Mutating a minibinder against a PucR helix-turn-helix protein

The target was a PucR C-terminal helix-turn-helix domain-containing protein from Actinomycetes: MAIGRPQPGPGGVVQSYEEALNALELAERLGLDDPVLRAADLLVYPVLTRDRQAMADLVLGTLGPLTTARGGAEPLLDTLTAYFDSGCVAAEAARRLSLSVRAMTYRLDRIHKLTGANPADPAHRYMLQTAVIGARLLGWPAKDL

The starting design was a minibinder of 63 residues: SNSEEADRLARIVIILVGGLMGYHMKRAPPSELERKERYFKELEKAAEENDAERAVAIYDAFL

A model of the two together, with the target as the first chain:
Amino acid sequence: MAIGRPQPGPGGVVQSYEEALNALELAERLGLDDPVLRAADLLVYPVLTRDRQAMADLVLGTLGPLTTARGGAEPLLDTLTAYFDSGCVAAEAARRLSLSVRAMTYRLDRIHKLTGANPADPAHRYMLQTAVIGARLLGWPAKDL
Amino acid sequence: SNSEEADRLARIVIILVGGLMGYHMKRAPPSELERKERYFKELEKAAEENDAERAVAIYDAFL
């Protein structure tokens, strides 16, 4: 069972609820099986709860421009997730999303133009990966940061 | 398998810690940079071993 720590103040109840996001939801958001559930709670949750504002700033600063895309940020976030989960192989990511390689390449180019970071460039990839993981953990963009 | 999932979790943790440490280093006053850079080098060692517990401990000290 995941337990959030309450924080007093006007936003404390909302922050406490988000921090109480149970370990099952963390595992699901990260695509982890039940046996790894406690590891996710013990390793990810302390980082998220200690430095939530920095993670939110990183997510918004890196991925915020995706919200300007027609259809919202979610399809492009799904594209990045599939791309990184595939080992940065566009053809494999396209297969996972049931897209043509051309459609996948177009989406990756769209992400590059909106964010200023090229997902295929190793120098940019690390920042994009961190932001995508942070967005998944924080529930962005469904939840405002 | 459970081993593959644990390795994936460790990589996720290390990526998160590294990204947050980088975020803070860009905003750190010059007087703090030498200390924070030492912790970042320690993170690189933990990353080579895929040691997420060590990465979290390094992050705690880095802050």

All structures and outcomes described here were computed, and none was measured in an assay.

The site was a largely helical surface of the target, with hydrophobic residues such as Leu43, Val47, Met55, Leu58 and Ile133 lying alongside the charged Arg50, Asp51, Asp57 and Arg136. The binder laid its first helix across it, using Leu9, Ile12, Val13, Ile15, Leu16, Leu20 and Tyr23 among others, while its third helix covered the target from Leu43 to Asp51. Each variant was made from the current lead and compared with it, beginning with the starting design.

The I15K/L20F variant was predicted to destabilize the complex severely. Both mutations lay in the binder's first helix, where Ile15 had nestled among target Tyr126, Gln129, Thr130 and Ile133, and Leu20 had rested against target Ala54 and Met55. The variant could not be placed reliably, so there were no new contacts to inspect. A partly buried lysine or a crowded phenylalanine could each have been responsible.

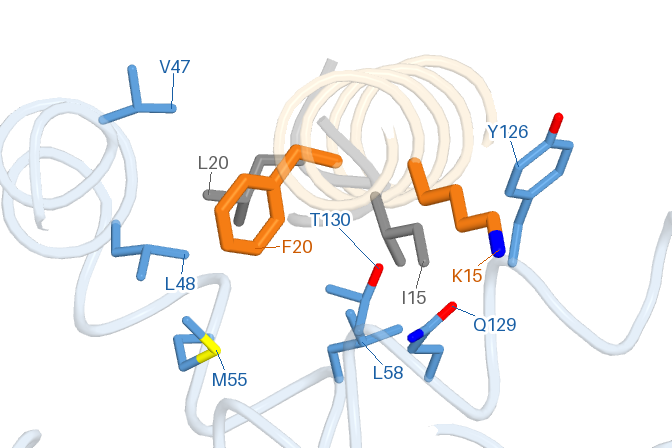
I15K and L20F near target Met55, Leu58, Tyr126 and Thr130, with old side chains in gray, new ones in orange and target residues in blue. Throughout, dashed lines are the polar contacts of just the one model drawn; some don't hold up in repeat predictions, and the text doesn't count them.

E5R/Y59K ranked level with the current lead and was not kept. In the first helix, Arg5 exchanged the glutamate's close approach to target Asp33 for a salt bridge with Asp41 and a hydrogen bond to the Asp34 backbone. In the third, Lys59 paired with target Asp51, formerly the tyrosine's hydrogen-bond partner, but lost Val47. Better charge matching may have been offset by lost hydrophobic contact.

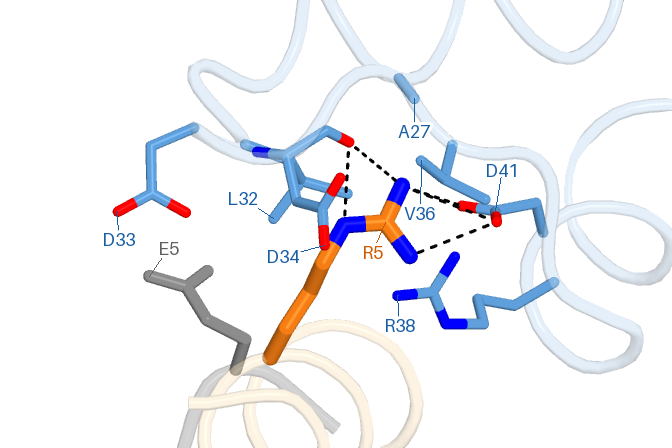
E5R with target Leu32, Asp33, Asp34 and Asp41.

The single mutation I12E was predicted to stabilize the complex, and this variant became the current lead. Binder Ile12, in the first helix, had touched target Leu30 and Ile133. The glutamate gave up Leu30, stayed against Ile133 and formed a salt bridge with target Arg136. It probably suited this spot because its methylenes could cover nonpolar surface while its carboxylate reached the neighbouring positive charge.

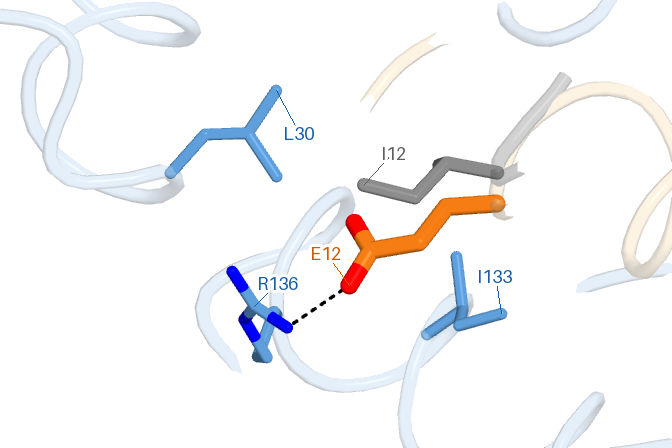
I12E with target Leu30, Ile133 and Arg136.

Y23F was predicted to be tolerated, with no gain, so the lead stood. The ring, late in the first helix, still lay against target Ala54, Asp57 and Leu58, and only the hydrogen bond to Asp57 disappeared. The hydroxyl apparently added little, as often happens when water can satisfy the same partner.

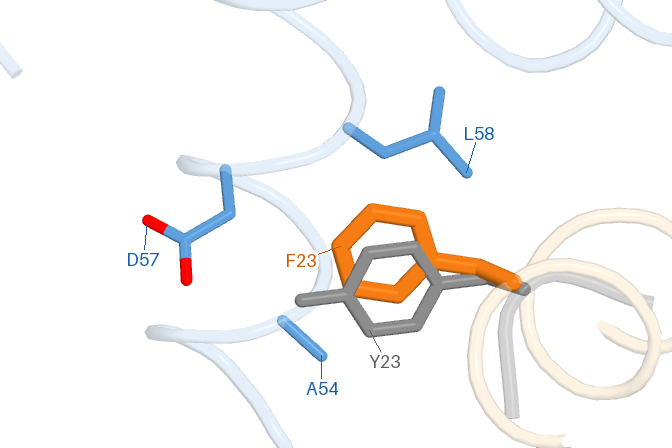
Y23F with target Ala54, Asp57 and Leu58.

E5D/L9G/E53Q also left the ranking about where it was and was set aside. Binder Glu5 and Leu9 in the first helix and Glu53 in the third had only grazed the target in this lead, and their replacements did no more, which may explain the indifference. Elsewhere, binder Arg8 moved away from target Arg136 and paired with Asp85, without net benefit.

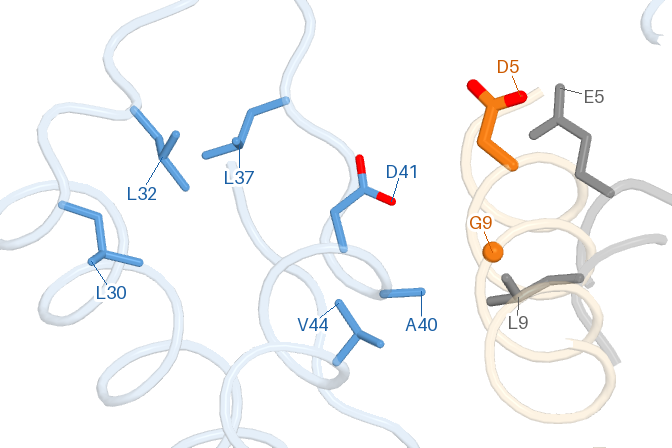
L9G and E5D with target Leu30, Leu32, Ala40 and Val44.

L9H/L16I/D60L performed much like the current lead in silico and was not adopted. His9 met target Asp41, and Ile16, in the middle of the first helix, kept the leucine's contact with target Met55 while reaching Ile133 and Leu137. In the third helix, Leu60 lay against target Arg50 where the aspartate had formed a salt bridge. That ion pair seemed dispensable, unless the other mutations made up for it.

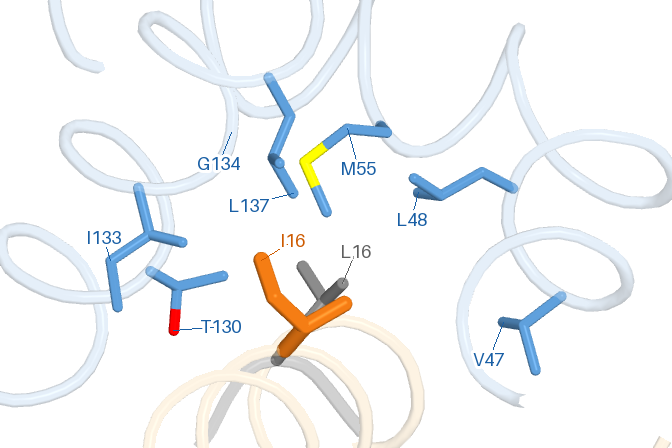
L16I with target Met55, Ile133 and Leu137.

Y23I/E53R/L63M ranked far lower. Ile23 held only target Leu58, losing the tyrosine's contacts with Ala54 and Asp57, and the binder shifted on the target. Arg53 leaned on target Leu43, and Met63, at the binder's C terminus, touched target Arg50 as the leucine had. A short branched side chain plausibly could not cover the patch that a flat ring did, although the three mutations were not separated.

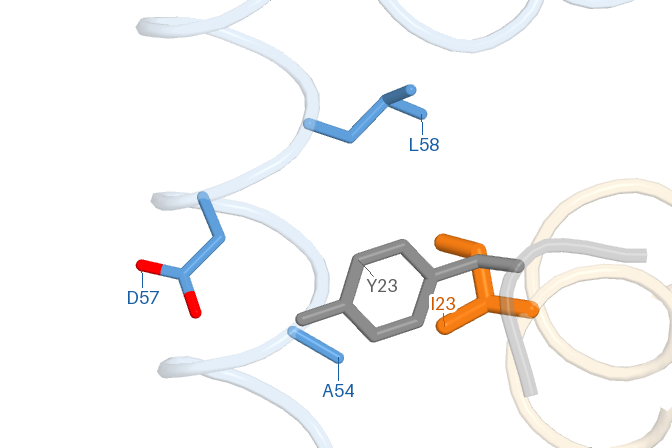
Y23I with target Ala54, Asp57 and Leu58.

V13I/Y23F/D60L outperformed the current lead in silico, and all three mutations were carried forward. In the first helix, Val13 had touched only target Val44, whereas Ile13 also reached Ala40 and Leu43. Leu60 traded the salt bridge for nonpolar contact with target Pro46 and Arg50, Phe23 kept the ring's partners, and binder Leu63 gained target Asp51. Y23F had been neutral alone and D60L had appeared in a neutral variant, so fuller packing by Ile13 was an attractive explanation, though it was never tested by itself.

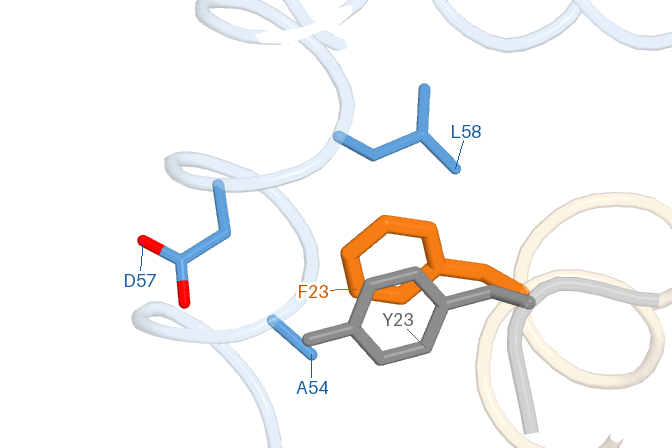
Y23F beside target Ala54, Asp57 and Leu58.

L9Y/Y59W was predicted to be damaging. Tyr9 retained target Ala40 but lost Leu37. Trp59 spread over target Val47, Arg50 and Asp51 without the tyrosine's hydrogen bond to Asp51, and binder Leu63 lost touch with that aspartate too. The disturbance around Asp51 may have been costly, but the bulk added at position 9 could also have contributed.

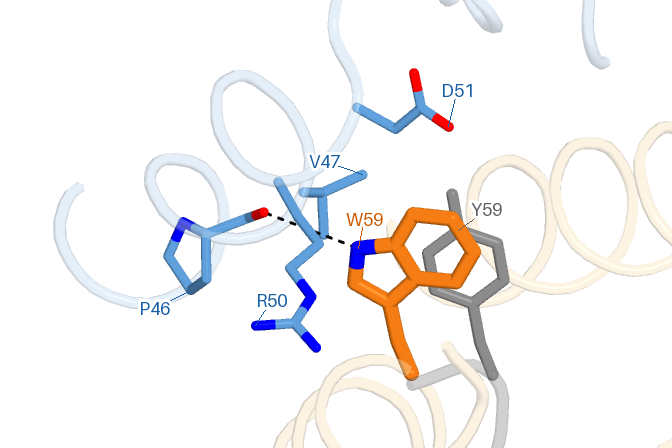
Y59W with target Pro46, Val47, Arg50 and Asp51.

L9A/L63F likewise ranked lower than the current lead. Where Leu9 had rested on target Leu37 and Ala40, the alanine merely brushed Ala40. At the C terminus, Phe63 kept target Asp51 but lost Arg50. Since glycine at position 9 had been tolerated in an earlier background, the phenylalanine was somewhat the likelier cause, though both mutations shed contacts.

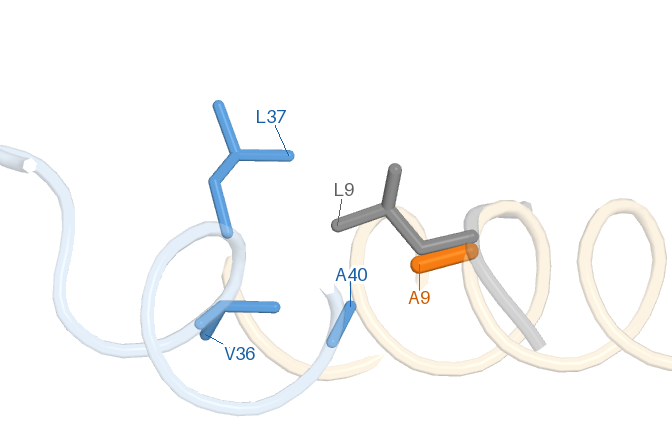
L9A with target Val36, Leu37 and Ala40.

E53V was predicted to be neutral, and the glutamate stayed. From the third helix, Val53 added target Tyr17 and Leu21 to the existing contact with Leu43, and binder Ala57 also reached Tyr17. The contacts did not explain why this broader hydrophobic patch brought no gain.

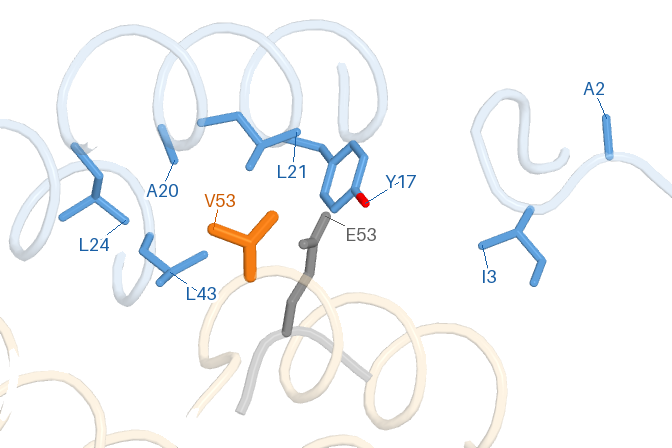
E53V with target Tyr17, Leu21 and Leu43.

I13L/F23Y/H24R underperformed in silico. Along the first helix, Leu13 kept target Leu43 and Val44 but lost Ala40, and Tyr23 lost target Ala54 without recovering its hydrogen bond to Asp57. Arg24 made a salt bridge to target Asp51 in place of the histidine's hydrogen bond and close packing. Tyrosine and phenylalanine had been interchangeable before, which pointed tentatively to a poorer fit at position 13 or 24.

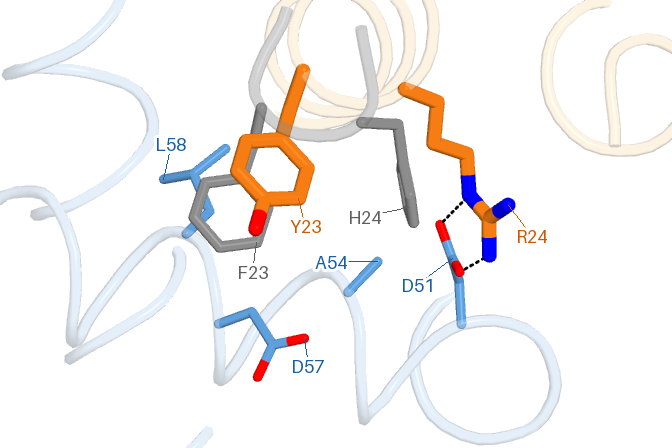
F23Y and H24R with target Asp51, Ala54, Asp57 and Leu58.

L16R/L20V was predicted to be highly damaging. Binder Leu16 had sat against target Met55 and Ile133, with Leu20 one turn along against Ala54 and Met55, and no dependable binding mode emerged without them. Arginine presumably brought a charge into the hydrophobic centre of the site, while valine would have shortened the reach at position 20 and is less comfortable in a helix.

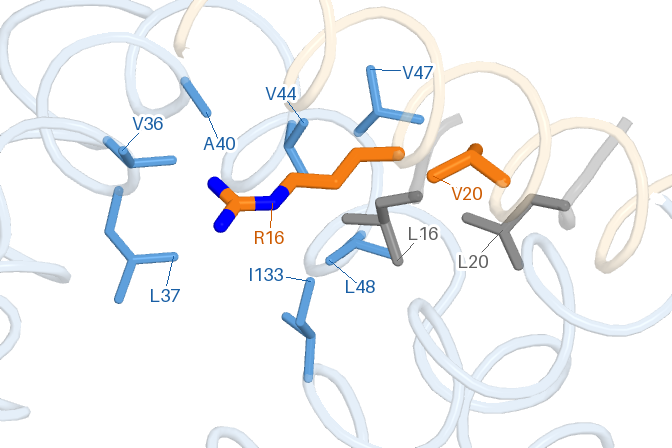
L16R and L20V with target Val44, Val47, Leu48 and Ile133.

E5W/L20D/L63M also ranked far below the current lead. Glu5 had only skimmed target Val36, whereas Leu20 had covered target Ala54 and Met55, and Leu63 had met Arg50 and Asp51. Again the binder's placement was too uncertain to interpret. The cost of stripping water from Asp20 on a nonpolar patch was the most natural suspect, though the other mutations could not be cleared.

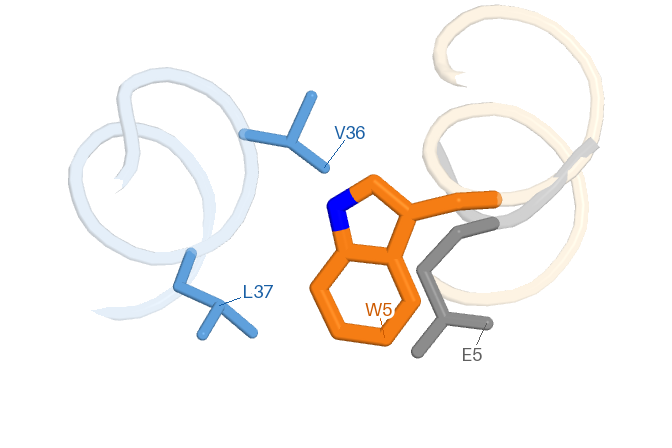
E5W, laid onto the current lead's pose, with target Val36 and Leu37.

I15H was predicted to be tolerated but did not displace the lead. Ile15 had touched target Gln129 and Ile133, with a backbone hydrogen bond to Thr130. The histidine contacted all of these, added Tyr126, and hydrogen-bonded to both Tyr126 and Thr130. The new bonds perhaps only repaid the cost of partly burying a polar ring.

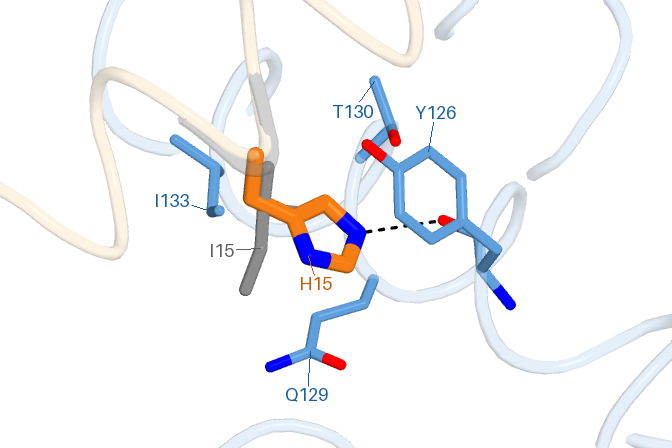
I15H with target Tyr126, Gln129, Thr130 and Ile133.

V17L/G22I was predicted to be advantageous and became the current lead. In the first helix, Val17 had scarcely reached target Val47, and the longer leucine settled against it. Gly22 had made no lasting contact, whereas Ile22 met target Tyr126 and Met127, and the binder's pose shifted. Both mutations appeared to fill unused space, and replacing glycine may also have steadied the helix, but their separate shares were unknown.

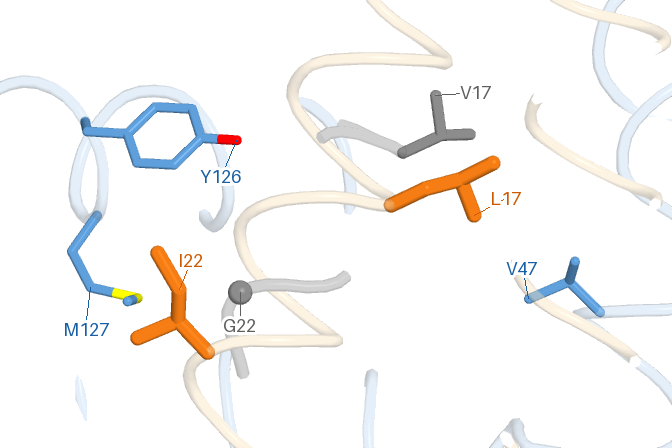
G22I and V17L with target Val47, Tyr126 and Met127.

R8A/L63N was predicted to destabilize the complex. Ala8, in the first helix, removed a positive charge from beside target Arg136 but made no stable contact itself. Asn63 hydrogen-bonded to target Asp51 where the leucine had lain against it, and the binder moved again. Both changes looked reasonable locally, so the contacts gave no clear explanation, although losing nonpolar bulk at the C terminus may have mattered.

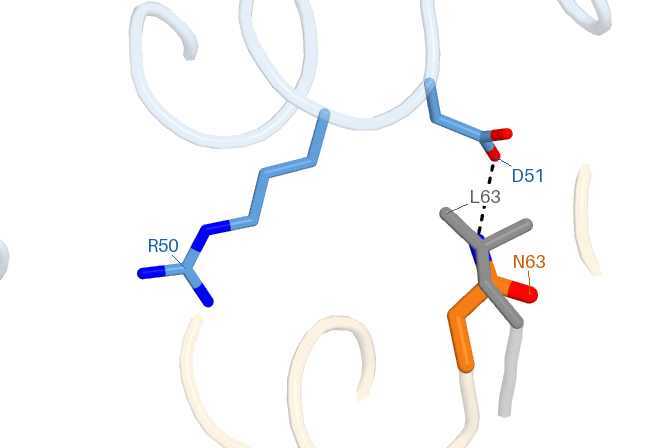
L63N with target Arg50 and Asp51.

The best design overall carried I12E/V13I/V17L/G22I/Y23F/D60L, ranked far higher than the start and had a confidently predicted interface: SNSEEADRLAREIIILLGGLMIFHMKRAPPSELERKERYFKELEKAAEENDAERAVAIYLAFL

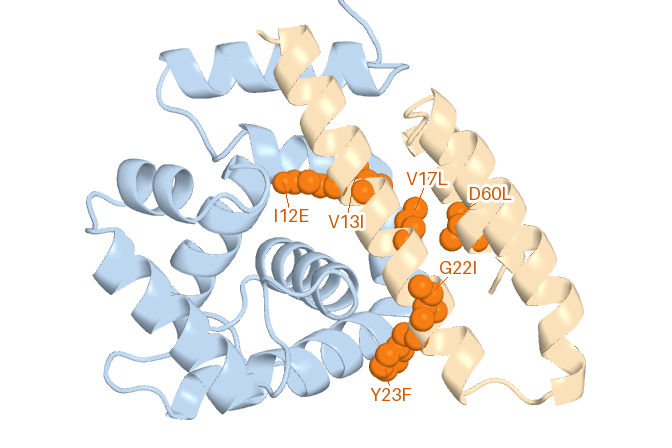
The whole final complex, with the target in pale blue, the binder in pale orange and side chains that differ from the start as orange spheres.

Taken together, the predictions favored a long hydrophobic face on the binder's first helix. At its centre were Leu16, on target Met55 and Ile133, and Leu20, on target Met55 and Leu58. Around them, the favored combinations placed Ile13 on target Tyr17, Leu43 and Val44, Leu17 on target Val47, and Ile22 on target Tyr126 and Met127. Position 23 did well with either phenylalanine or tyrosine, and position 15 with isoleucine or histidine. The one gain traced to a single mutation was glutamate at position 12, facing target Arg136.

On the third helix, the predictions favored keeping Tyr59, which joined binder His24 in hydrogen bonding to target Asp51. They accommodated Leu60 over target Pro46, Val47 and Arg50, and preferred designs ending in Leu63. Binder positions 5 and 53 accepted several substitutions without reward.

The changes to avoid, all inferred from combined mutations, were a charge at binder position 15, 16 or 20, loss of the ring at 23, and replacement of Leu20 or Leu63. Extra hydrogen bonds and salt bridges seldom improved predicted binding, so they were no substitute for a well-fitted hydrophobic face.